# Reading a nanobody interface on a helix-turn-helix regulator, one mutant at a time

The target is a helix-turn-helix transcriptional regulator from *Rhodococcus*, a member of a family best known for binding DNA. The chemical problem is a mixed surface. Exposed hydrophobic side chains sit beside several positive charges, a few acids lie nearby on a helix, and a flexible polar loop runs along one edge. A binder has to cover the greasy part, find partners for the charges and follow the loop without clashing. The binder here is a nanobody. The structures and the binding changes below were all computed by a predictive model; nothing was measured at the bench.

Target sequence: MAANPRLVDTRELAAILGVHRSTILRGRHTHPLYRKGFKLSGNNSPLKWLRADVDKYLAEQRKAAS

Starting nanobody: EVQLVESGGGTVQPGGSLRLSCEVSGTISNIYYMGWDRQAPGKQRELVATIFSGGRKIYADSVKGRFAISRDKDKNTVYLEMNNLKPEDTAVYYCDVLVSRDSDGPPSPSWGQGTQVTVSS

The two are predicted to dock like this:
């Protein structure tokens, strides 16, 4: 099954934002977007973000930058 | 743990309409998203529409303006209104949800058994 486009993993998030994955992990508990990451059930599940949360964050950043 | 019951599929002529329903039952604390995927023979499964817990909706480009997703919060039911149906919409449609059982527990994805939609002249 192809990747679930409803969810964003850390690698994809880093690519979208143009940052290193370590930047995301350092802000995991404090950054307004990075703190919204969650794990799916299962051992050692990777962090995921809802695509809606990523899109909302990007929209807010575009507004602030204009 | 959760049960998904899909309904509303069938055969219609091009230009016709159908409404799909998916009722999600069982022990549910939080719903992260509900949505619909589809798979036509010989093709990869694709996202059709999603409604996230905050109300944001996303659609595949091929269905924008023709399909509408909605949710009944009282019944944990998601709907897909399909209008102006085309032969290329022919597929098995799957309900696809991400829910958690416990308020602080991790969510798990779940899929339905699928319902056939056939658009033929």
């Amino acid at each position: 099954m192809a990747a679930n486009p409803r969810l964003v993993d850390t690698r994809e998030l880093a690519a979208i934002l143009g940052v290193h994955r370590s930047t995301i992990l350092r802000g995991r508990h404090t950054h307004p977007l990075y703190r919204k990451g969650f794990k799916l059930s299962g051992n050692n599940s990777p962090l995921k973000w809802l695509r809606a949360d990523v899109d909302k964050y990007l929209a807010e950043q575009r507004k602030a930058a204009s | 743990e959760v049960q998904l019951v899909e309904s509303g599929g069938g055969t219609v002529q091009p230009g016709g309409s159908l409404r799909l329903s998916c009722e999600v039952s069982g022990t549910i604390s939080n719903i992260y998203y509900m949505g619909w995927d589809r798979q036509a023979p010989g093709k990869q499964r694709e996202l059709v529409a999603t409604i996230f817990s905050g109300g944001r909706k996303i659609y595949a480009d091929s269905v924008k303006g023709r399909f509408a997703i909605s949710r009944d919060k009282d019944k944990n039911t998601v709907y897909l209104e399909m209008n102006n149906l085309k032969p290329e919409d022919t597929a098995v449609y799957y309900c696809d949800v991400l829910v958690s059982r416990d308020s602080d527990g991790p969510p798990s994805p779940s899929w339905g058994q699928g319902t056939q939609v056939t658009v033929s002249s």

Numbering is sequential along each chain, not an antibody scheme. In the starting model, binder Tyr32, Phe52 and Leu98 covered the hydrophobic patch around target Phe38, Leu40 and Leu50. Binder Asp37 and Asp96 made salt bridges with target Arg6, Tyr33 hydrogen-bonded to target Asn4, and Pro106, Pro107 and Ser108 ran along the loop at target Ser41. This design was the initial incumbent.

## 1. Pro106Tyr

Incorporating Pro106Tyr was predicted not to alter affinity appreciably. Pro106, in CDR3, packed only on target Ser41. Tyr106 reached further, packing on Lys39, Ser41, Gly42 and Asn43 and hydrogen-bonding to Asn43. The extra contacts brought no clear gain, perhaps because they were made to a polar, exposed loop. The incumbent kept Pro106.

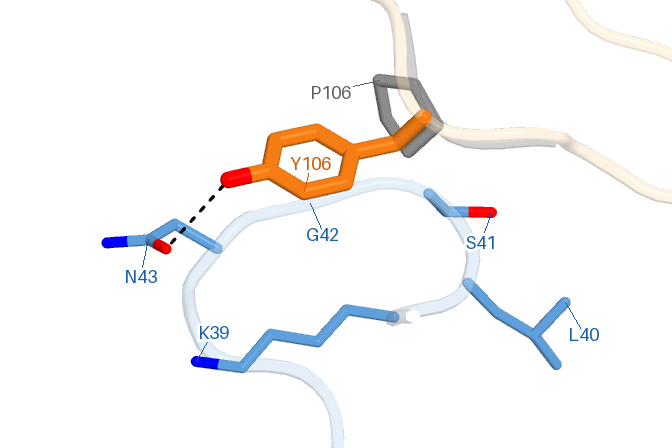
Close-up of Pro106Tyr with target Lys39, Leu40, Ser41, Gly42 and Asn43; the old side chain is gray, the new one orange and the target's residues blue. Dashes in these pictures mark polar contacts in a single prediction; the text goes by what most predictions agree on, which may be fewer bonds.

## 2. Pro107Trp

With Pro107Trp in place, the binder was predicted to bind the target far less readily. Pro107 had packed on target Phe38 and Leu40 while its backbone hydrogen-bonded with the backbone of Ser41. For Trp107 the model could not settle on a reliable binding arrangement, so there are no new contacts to read. A likely reason is size: tryptophan is much bulkier than proline, and this stretch lay close against the target. Pro107 stayed.

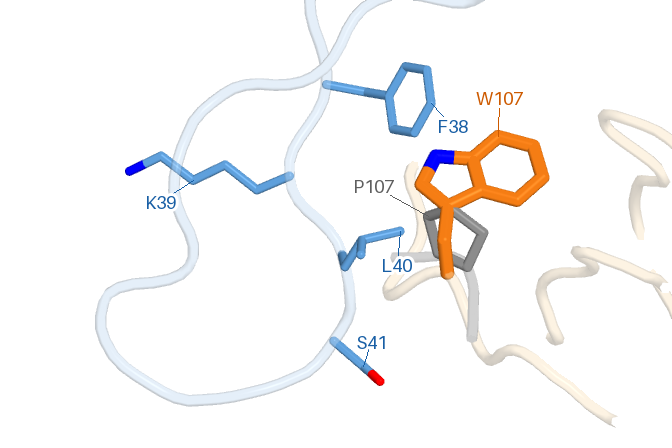
Close-up of Pro107Trp, laid onto the earlier design's pose, with target Phe38, Lys39, Leu40 and Ser41.

## 3. Ile58Leu and Pro106Arg

For binding to the target, Ile58Leu together with Pro106Arg was predicted to be beneficial. Ile58, in CDR2, had no steady target contact, and Leu58 only grazed target Pro5. Arg106 did more, packing on Lys39, Leu40 and Ser41 where Pro106 had touched Ser41 alone. It also sat near the like charge of Lys39, which should cost something. The added packing may have outweighed that, but the pair was not separated, so neither replacement can claim the gain. Both were carried forward in the new incumbent.

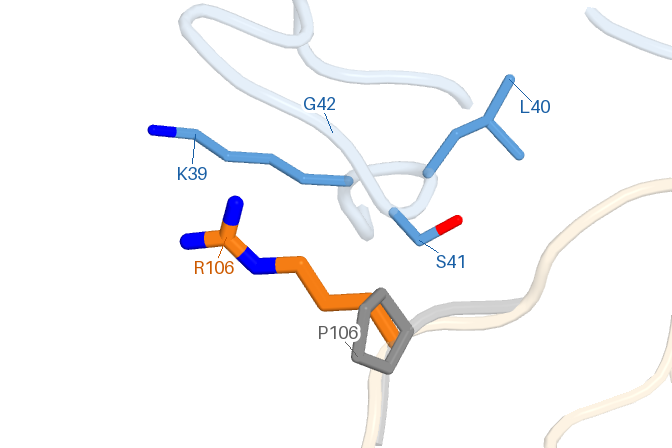
Close-up of Pro106Arg with target Lys39, Leu40, Ser41 and Gly42.

## 4. Arg101Val and Asp104Gly

Incorporating Arg101Val and Asp104Gly was predicted to leave affinity about where it was. Both residues are in CDR3, and neither had a steady target contact before or after. That fits the flat result: swapping side chains that face away from the target removed nothing from the interface. The incumbent was unchanged.

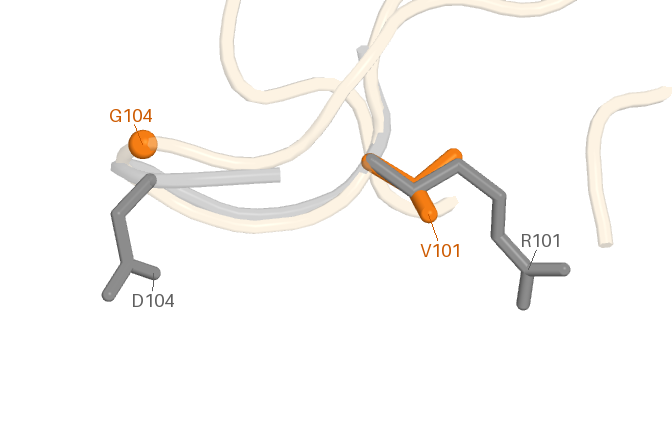
Close-up of Arg101Val and Asp104Gly, with no target residue close enough to be drawn.

## 5. Arg106Lys

Carrying Arg106Lys, the binder was predicted to bind the target about as before. Lys106 still packed on target Leu40 and Ser41 but no longer on Lys39. The positive charge was kept and most of the packing survived, which probably explains the small effect. With no improvement to justify a change, Arg106 remained.

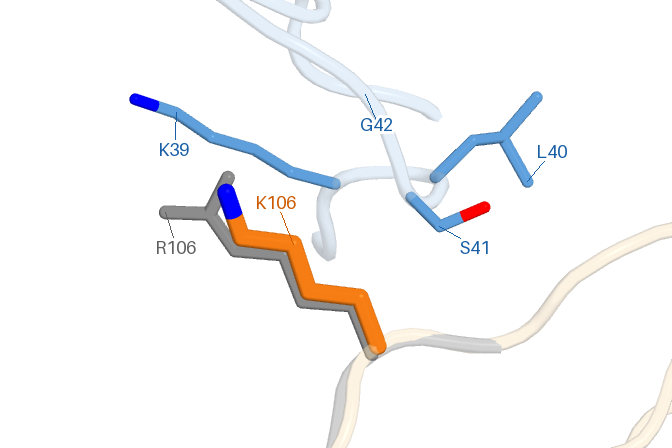
Close-up of Arg106Lys with target Lys39, Leu40, Ser41 and Gly42.

## 6. Tyr33Ser and Arg106Gly

For binding to the target, Tyr33Ser with Arg106Gly was predicted to be strongly detrimental. Tyr33, in CDR1, had hydrogen-bonded to target Asn4 and packed on Arg6 and Leu7, while Arg106 covered part of the loop. The mutant gave no trustworthy interface. Serine is polar but has no aromatic ring to cover Arg6 and Leu7, a plausible part of the loss. Arg106Gly also removed a side chain, so the blame cannot be divided. Neither replacement was kept.

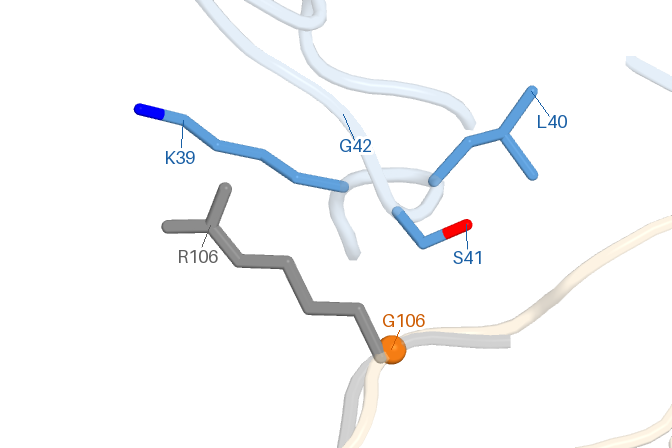
Close-up of Arg106Gly, laid onto the earlier design's pose, with target Lys39, Leu40, Ser41 and Gly42.

## 7. Phe52Leu and Arg106Lys

Incorporating Phe52Leu and Arg106Lys was predicted to reduce affinity greatly. Phe52, in CDR2, had packed on target Arg6, Leu50 and Ala52, and the mutant's binding mode could not be modelled with confidence. Arg106Lys alone had made little difference to this same incumbent, so suspicion falls on Phe52Leu. Leucine is hydrophobic but smaller and not aromatic, and may have filled the site poorly. The incumbent retained Phe52 and Arg106.

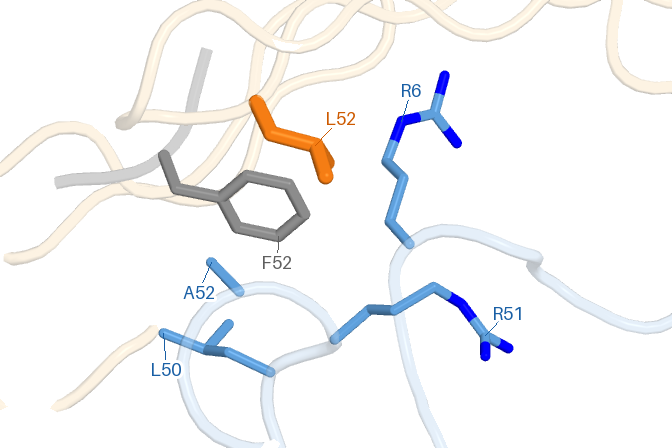
Close-up of Phe52Leu with target Arg6, Leu50, Arg51 and Ala52.

## 8. Phe52Arg and Ser108Trp

Given Phe52Arg and Ser108Trp, the binder was predicted to bind the target far less readily. Phe52 was again the residue covering Arg6, Leu50 and Ala52, whereas Ser108 made only slight contact with target Ser41. No dependable contacts emerged for either new side chain. Arginine would put a positive charge beside target Arg6, a likely source of repulsion, though the bulky Trp108 may have contributed. Both were dropped.

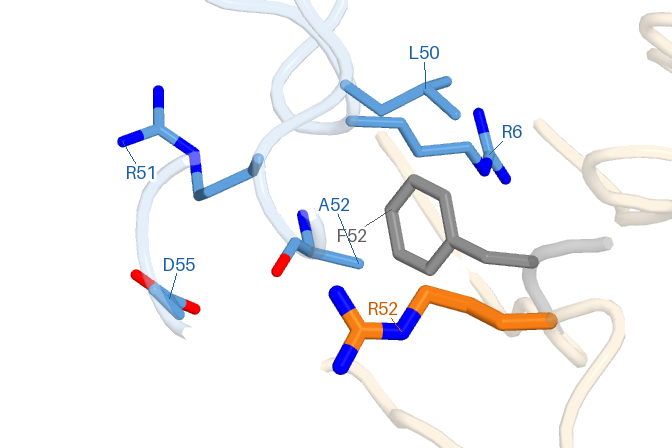
Close-up of Phe52Arg with target Arg6, Leu50, Arg51, Ala52 and Asp55.

## 9. Gly35Gln and Leu98Gly

For binding to the target, Gly35Gln plus Leu98Gly was predicted to be severely detrimental. Gly35, in CDR1, had only brushed target Arg6. Leu98, in CDR3, had packed on Leu7, Phe38 and Leu40. The mutant's pose was too uncertain to interpret. Glycine has no side chain to cover those hydrophobic residues, which probably hurt, but the added bulk at position 35 was never tested alone. The incumbent stood.

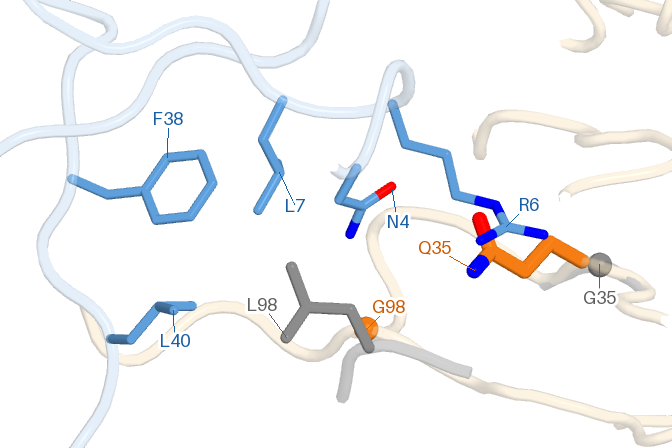
Close-up of Leu98Gly and Gly35Gln, laid onto the earlier design's pose, with target Asn4, Arg6, Leu7, Phe38 and Leu40.

## 10. Arg56Asn and Asp96Lys

Incorporating Arg56Asn and Asp96Lys was predicted to reduce affinity sharply. Arg56, in CDR2, had packed on target Ala52 and formed a salt bridge with Asp55. Asp96, in CDR3, had packed on Arg6 and paired with its charge. The model found no convincing arrangement for the mutant. Lys96 would replace attraction to Arg6 with repulsion, a reasonable suspect, though the two changes were not separated. Arg56 and Asp96 were retained.

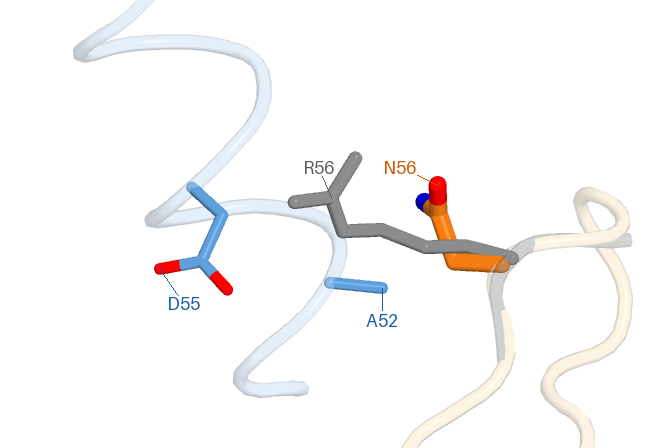
Close-up of Arg56Asn, laid onto the earlier design's pose, with target Ala52 and Asp55.

## 11. Pro107Gly and Ser108Glu

With Pro107Gly and Ser108Glu, the binder was predicted to bind the target much as before. Gly107 lost the packing on Phe38 but kept its backbone hydrogen bond with Ser41 and added one with Lys39. Glu108 still made only marginal contact with Ser41. Elsewhere, the Arg106 side chain gained hydrogen bonds to the backbones of Leu40 and Gly42. These gains may have offset the lost packing. Neither replacement was adopted.

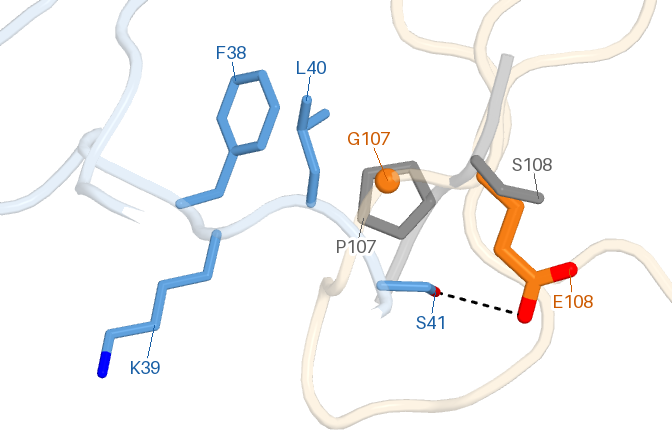
Close-up of Pro107Gly and Ser108Glu with target Phe38, Lys39, Leu40 and Ser41.

## 12. Ser103Pro and Asp104Gly

For binding to the target, Ser103Pro with Asp104Gly was predicted to be detrimental. Neither position touched the target before or after, yet contacts elsewhere shifted. Tyr32 lost Phe38, Tyr33 lost Leu7 and Asp96 lost its packing on Arg6, while the Arg106 side chain gained a hydrogen bond to the backbone of Ser41. Proline restricts the backbone, so Ser103Pro may have disturbed the loop from a distance. Asp104Gly had been harmless alongside Arg101Val, which is suggestive but not proof. The incumbent was kept.

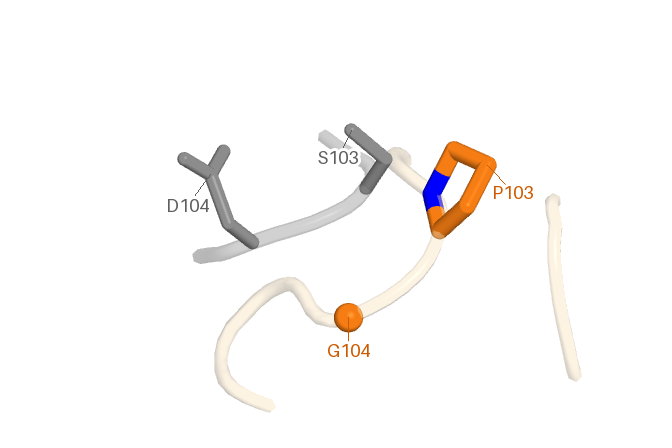
Close-up of Ser103Pro and Asp104Gly, with no target residue close enough to be drawn.

## 13. Arg56Gly and Asp96Gln

Incorporating Arg56Gly and Asp96Gln was predicted to boost affinity. On paper this looks like a sacrifice: Gly56 gave up the packing on Ala52 and the salt bridge with Asp55, and Gln96 exchanged its salt bridge with Arg6 for a hydrogen bond. The contacts do not explain the gain, but Gln96 did remain a polar partner for Arg6. Both replacements entered the new incumbent, with their separate effects unknown.

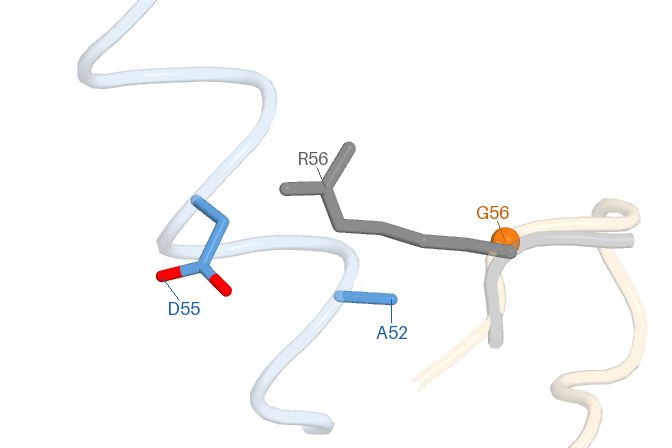
Close-up of Arg56Gly with target Ala52 and Asp55.

## 14. Tyr33Gln and Arg106Asn

Bearing Tyr33Gln and Arg106Asn, the binder was predicted to bind the target far less readily. Tyr33 had still been hydrogen-bonding to Asn4 and packing on Arg6 and Leu7, and the mutant yielded no reliable pose. Glutamine is polar but, like serine, lacks the aromatic ring, which may be what this position needs. The simultaneous loss of Arg106 keeps that tentative. Tyr33 and Arg106 stayed.

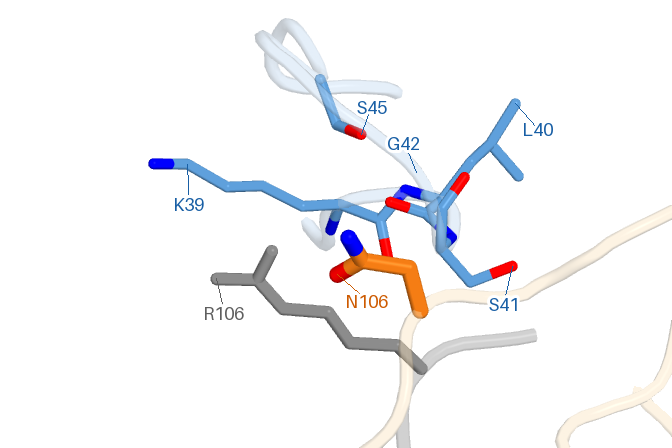
Close-up of Arg106Asn, laid onto the earlier design's pose, with target Lys39, Leu40, Ser41, Gly42 and Ser45.

## 15. Leu98Met and Arg106Lys

For binding to the target, Leu98Met with Arg106Lys was predicted to be highly detrimental. Leu98 had packed on Leu7, Phe38 and Leu40; no firm contacts could be assigned to Met98 or Lys106. Arg106Lys had been nearly neutral alone in an earlier incumbent, which points towards Leu98Met. Methionine is also hydrophobic, however, so the contacts offer no clear explanation for so large a drop. Leu98 was left in place.

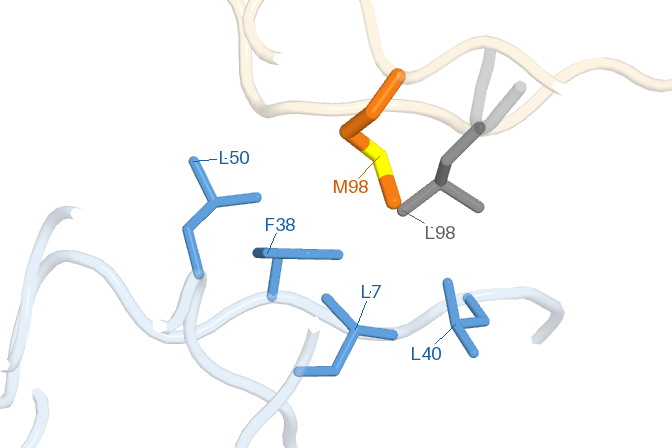
Close-up of Leu98Met with target Leu7, Phe38, Leu40 and Leu50.

## 16. Gly54Asn

Incorporating Gly54Asn was predicted to boost affinity. Gly54, in CDR2, had made no steady contact. Asn54 packed on target Ala52, and its side chain hydrogen-bonded to the backbone of Ala52 and to Asp53. Tyr33 and Leu98 both lost their packing on Leu7, but the new polar contacts probably more than compensated. As the only replacement made, Gly54Asn earned the credit and joined the incumbent.

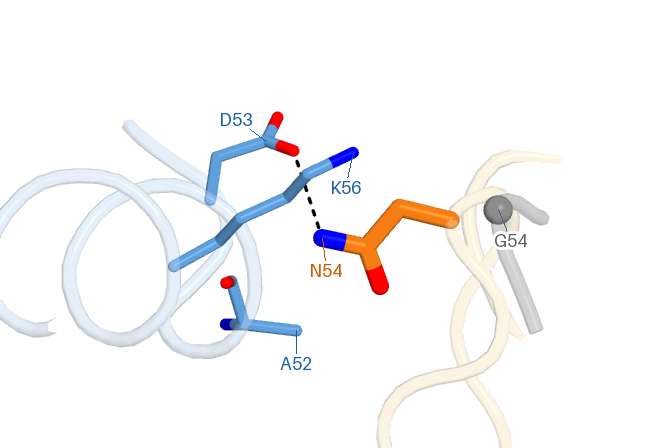
Close-up of Gly54Asn with target Ala52, Asp53 and Lys56.

## 17. Tyr32Gly

Once Tyr32Gly was introduced, the binder was predicted to bind the target less readily. Tyr32, in CDR1, had packed on Phe38 and Leu50; Gly32 made only faint contact with Leu50, and Leu98 lost its packing on Leu40. Losing an aromatic side chain from a hydrophobic patch is the likely cause. The incumbent kept Tyr32.

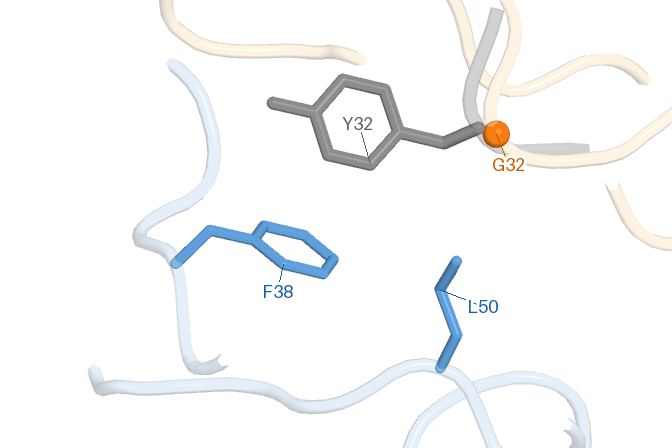
Close-up of Tyr32Gly with target Phe38 and Leu50.

## 18. Thr50Ile

For binding to the target, Thr50Ile was predicted to be strongly detrimental. Thr50, in CDR2, had hydrogen-bonded to Arg6 and packed on it. Ile50 packed on Leu40 instead, in a different overall pose. Isoleucine's side chain cannot hydrogen-bond, so losing that link to Arg6 may have helped to displace the original arrangement. Thr50 was retained.

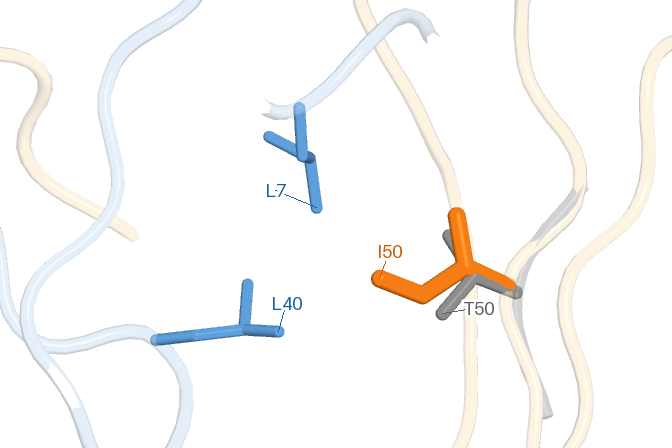
Close-up of Thr50Ile, with the old binder laid onto the new pose, showing target Leu7 and Leu40.

## The overall best

The best design was the Gly54Asn mutant, which also carried Ile58Leu, Pro106Arg, Arg56Gly and Asp96Gln. It was predicted to bind far better than the starting nanobody, with a confidently modelled interface.

Final nanobody: EVQLVESGGGTVQPGGSLRLSCEVSGTISNIYYMGWDRQAPGKQRELVATIFSNGGKLYADSVKGRFAISRDKDKNTVYLEMNNLKPEDTAVYYCQVLVSRDSDGRPSPSWGQGTQVTVSS

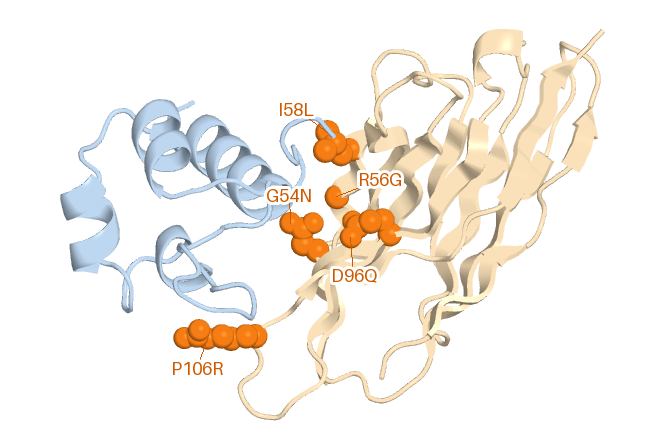
The whole final complex, target pale blue and binder pale orange, with the side chains that differ from the start as orange spheres.

## What this target wants from a binder

The predictions favor an aromatic and hydrophobic core. Tyr32 is the best supported, since its loss was tested alone. Phe52 probably needs to stay aromatic, as both leucine and arginine failed there, though in company. Leu98 tolerated neither glycine nor methionine, again in paired mutants. Tyr33 seems to need its ring as well as its polarity.

Around target Arg6, they favor polar or acidic partners. Thr50 should stay, and Gln96 worked in combination, whereas lysine at 96 is best avoided. Asp37 kept its salt bridge with Arg6 but was never varied. Near target Ala52 and Asp53, a small polar side chain such as Asn54 is the clearest single gain. The salt bridge from Arg56 to Asp55 appears dispensable, at least alongside Gln96.

Along the target's Lys39 to Ser41 loop, position 106 is forgiving: tyrosine matched proline, and lysine matched arginine. Position 107 should remain compact, with its backbone free to pair with Ser41; tryptophan is to be avoided. Finally, even CDR3 residues that never touch the target deserve caution, because a proline at 103 may disturb those that do.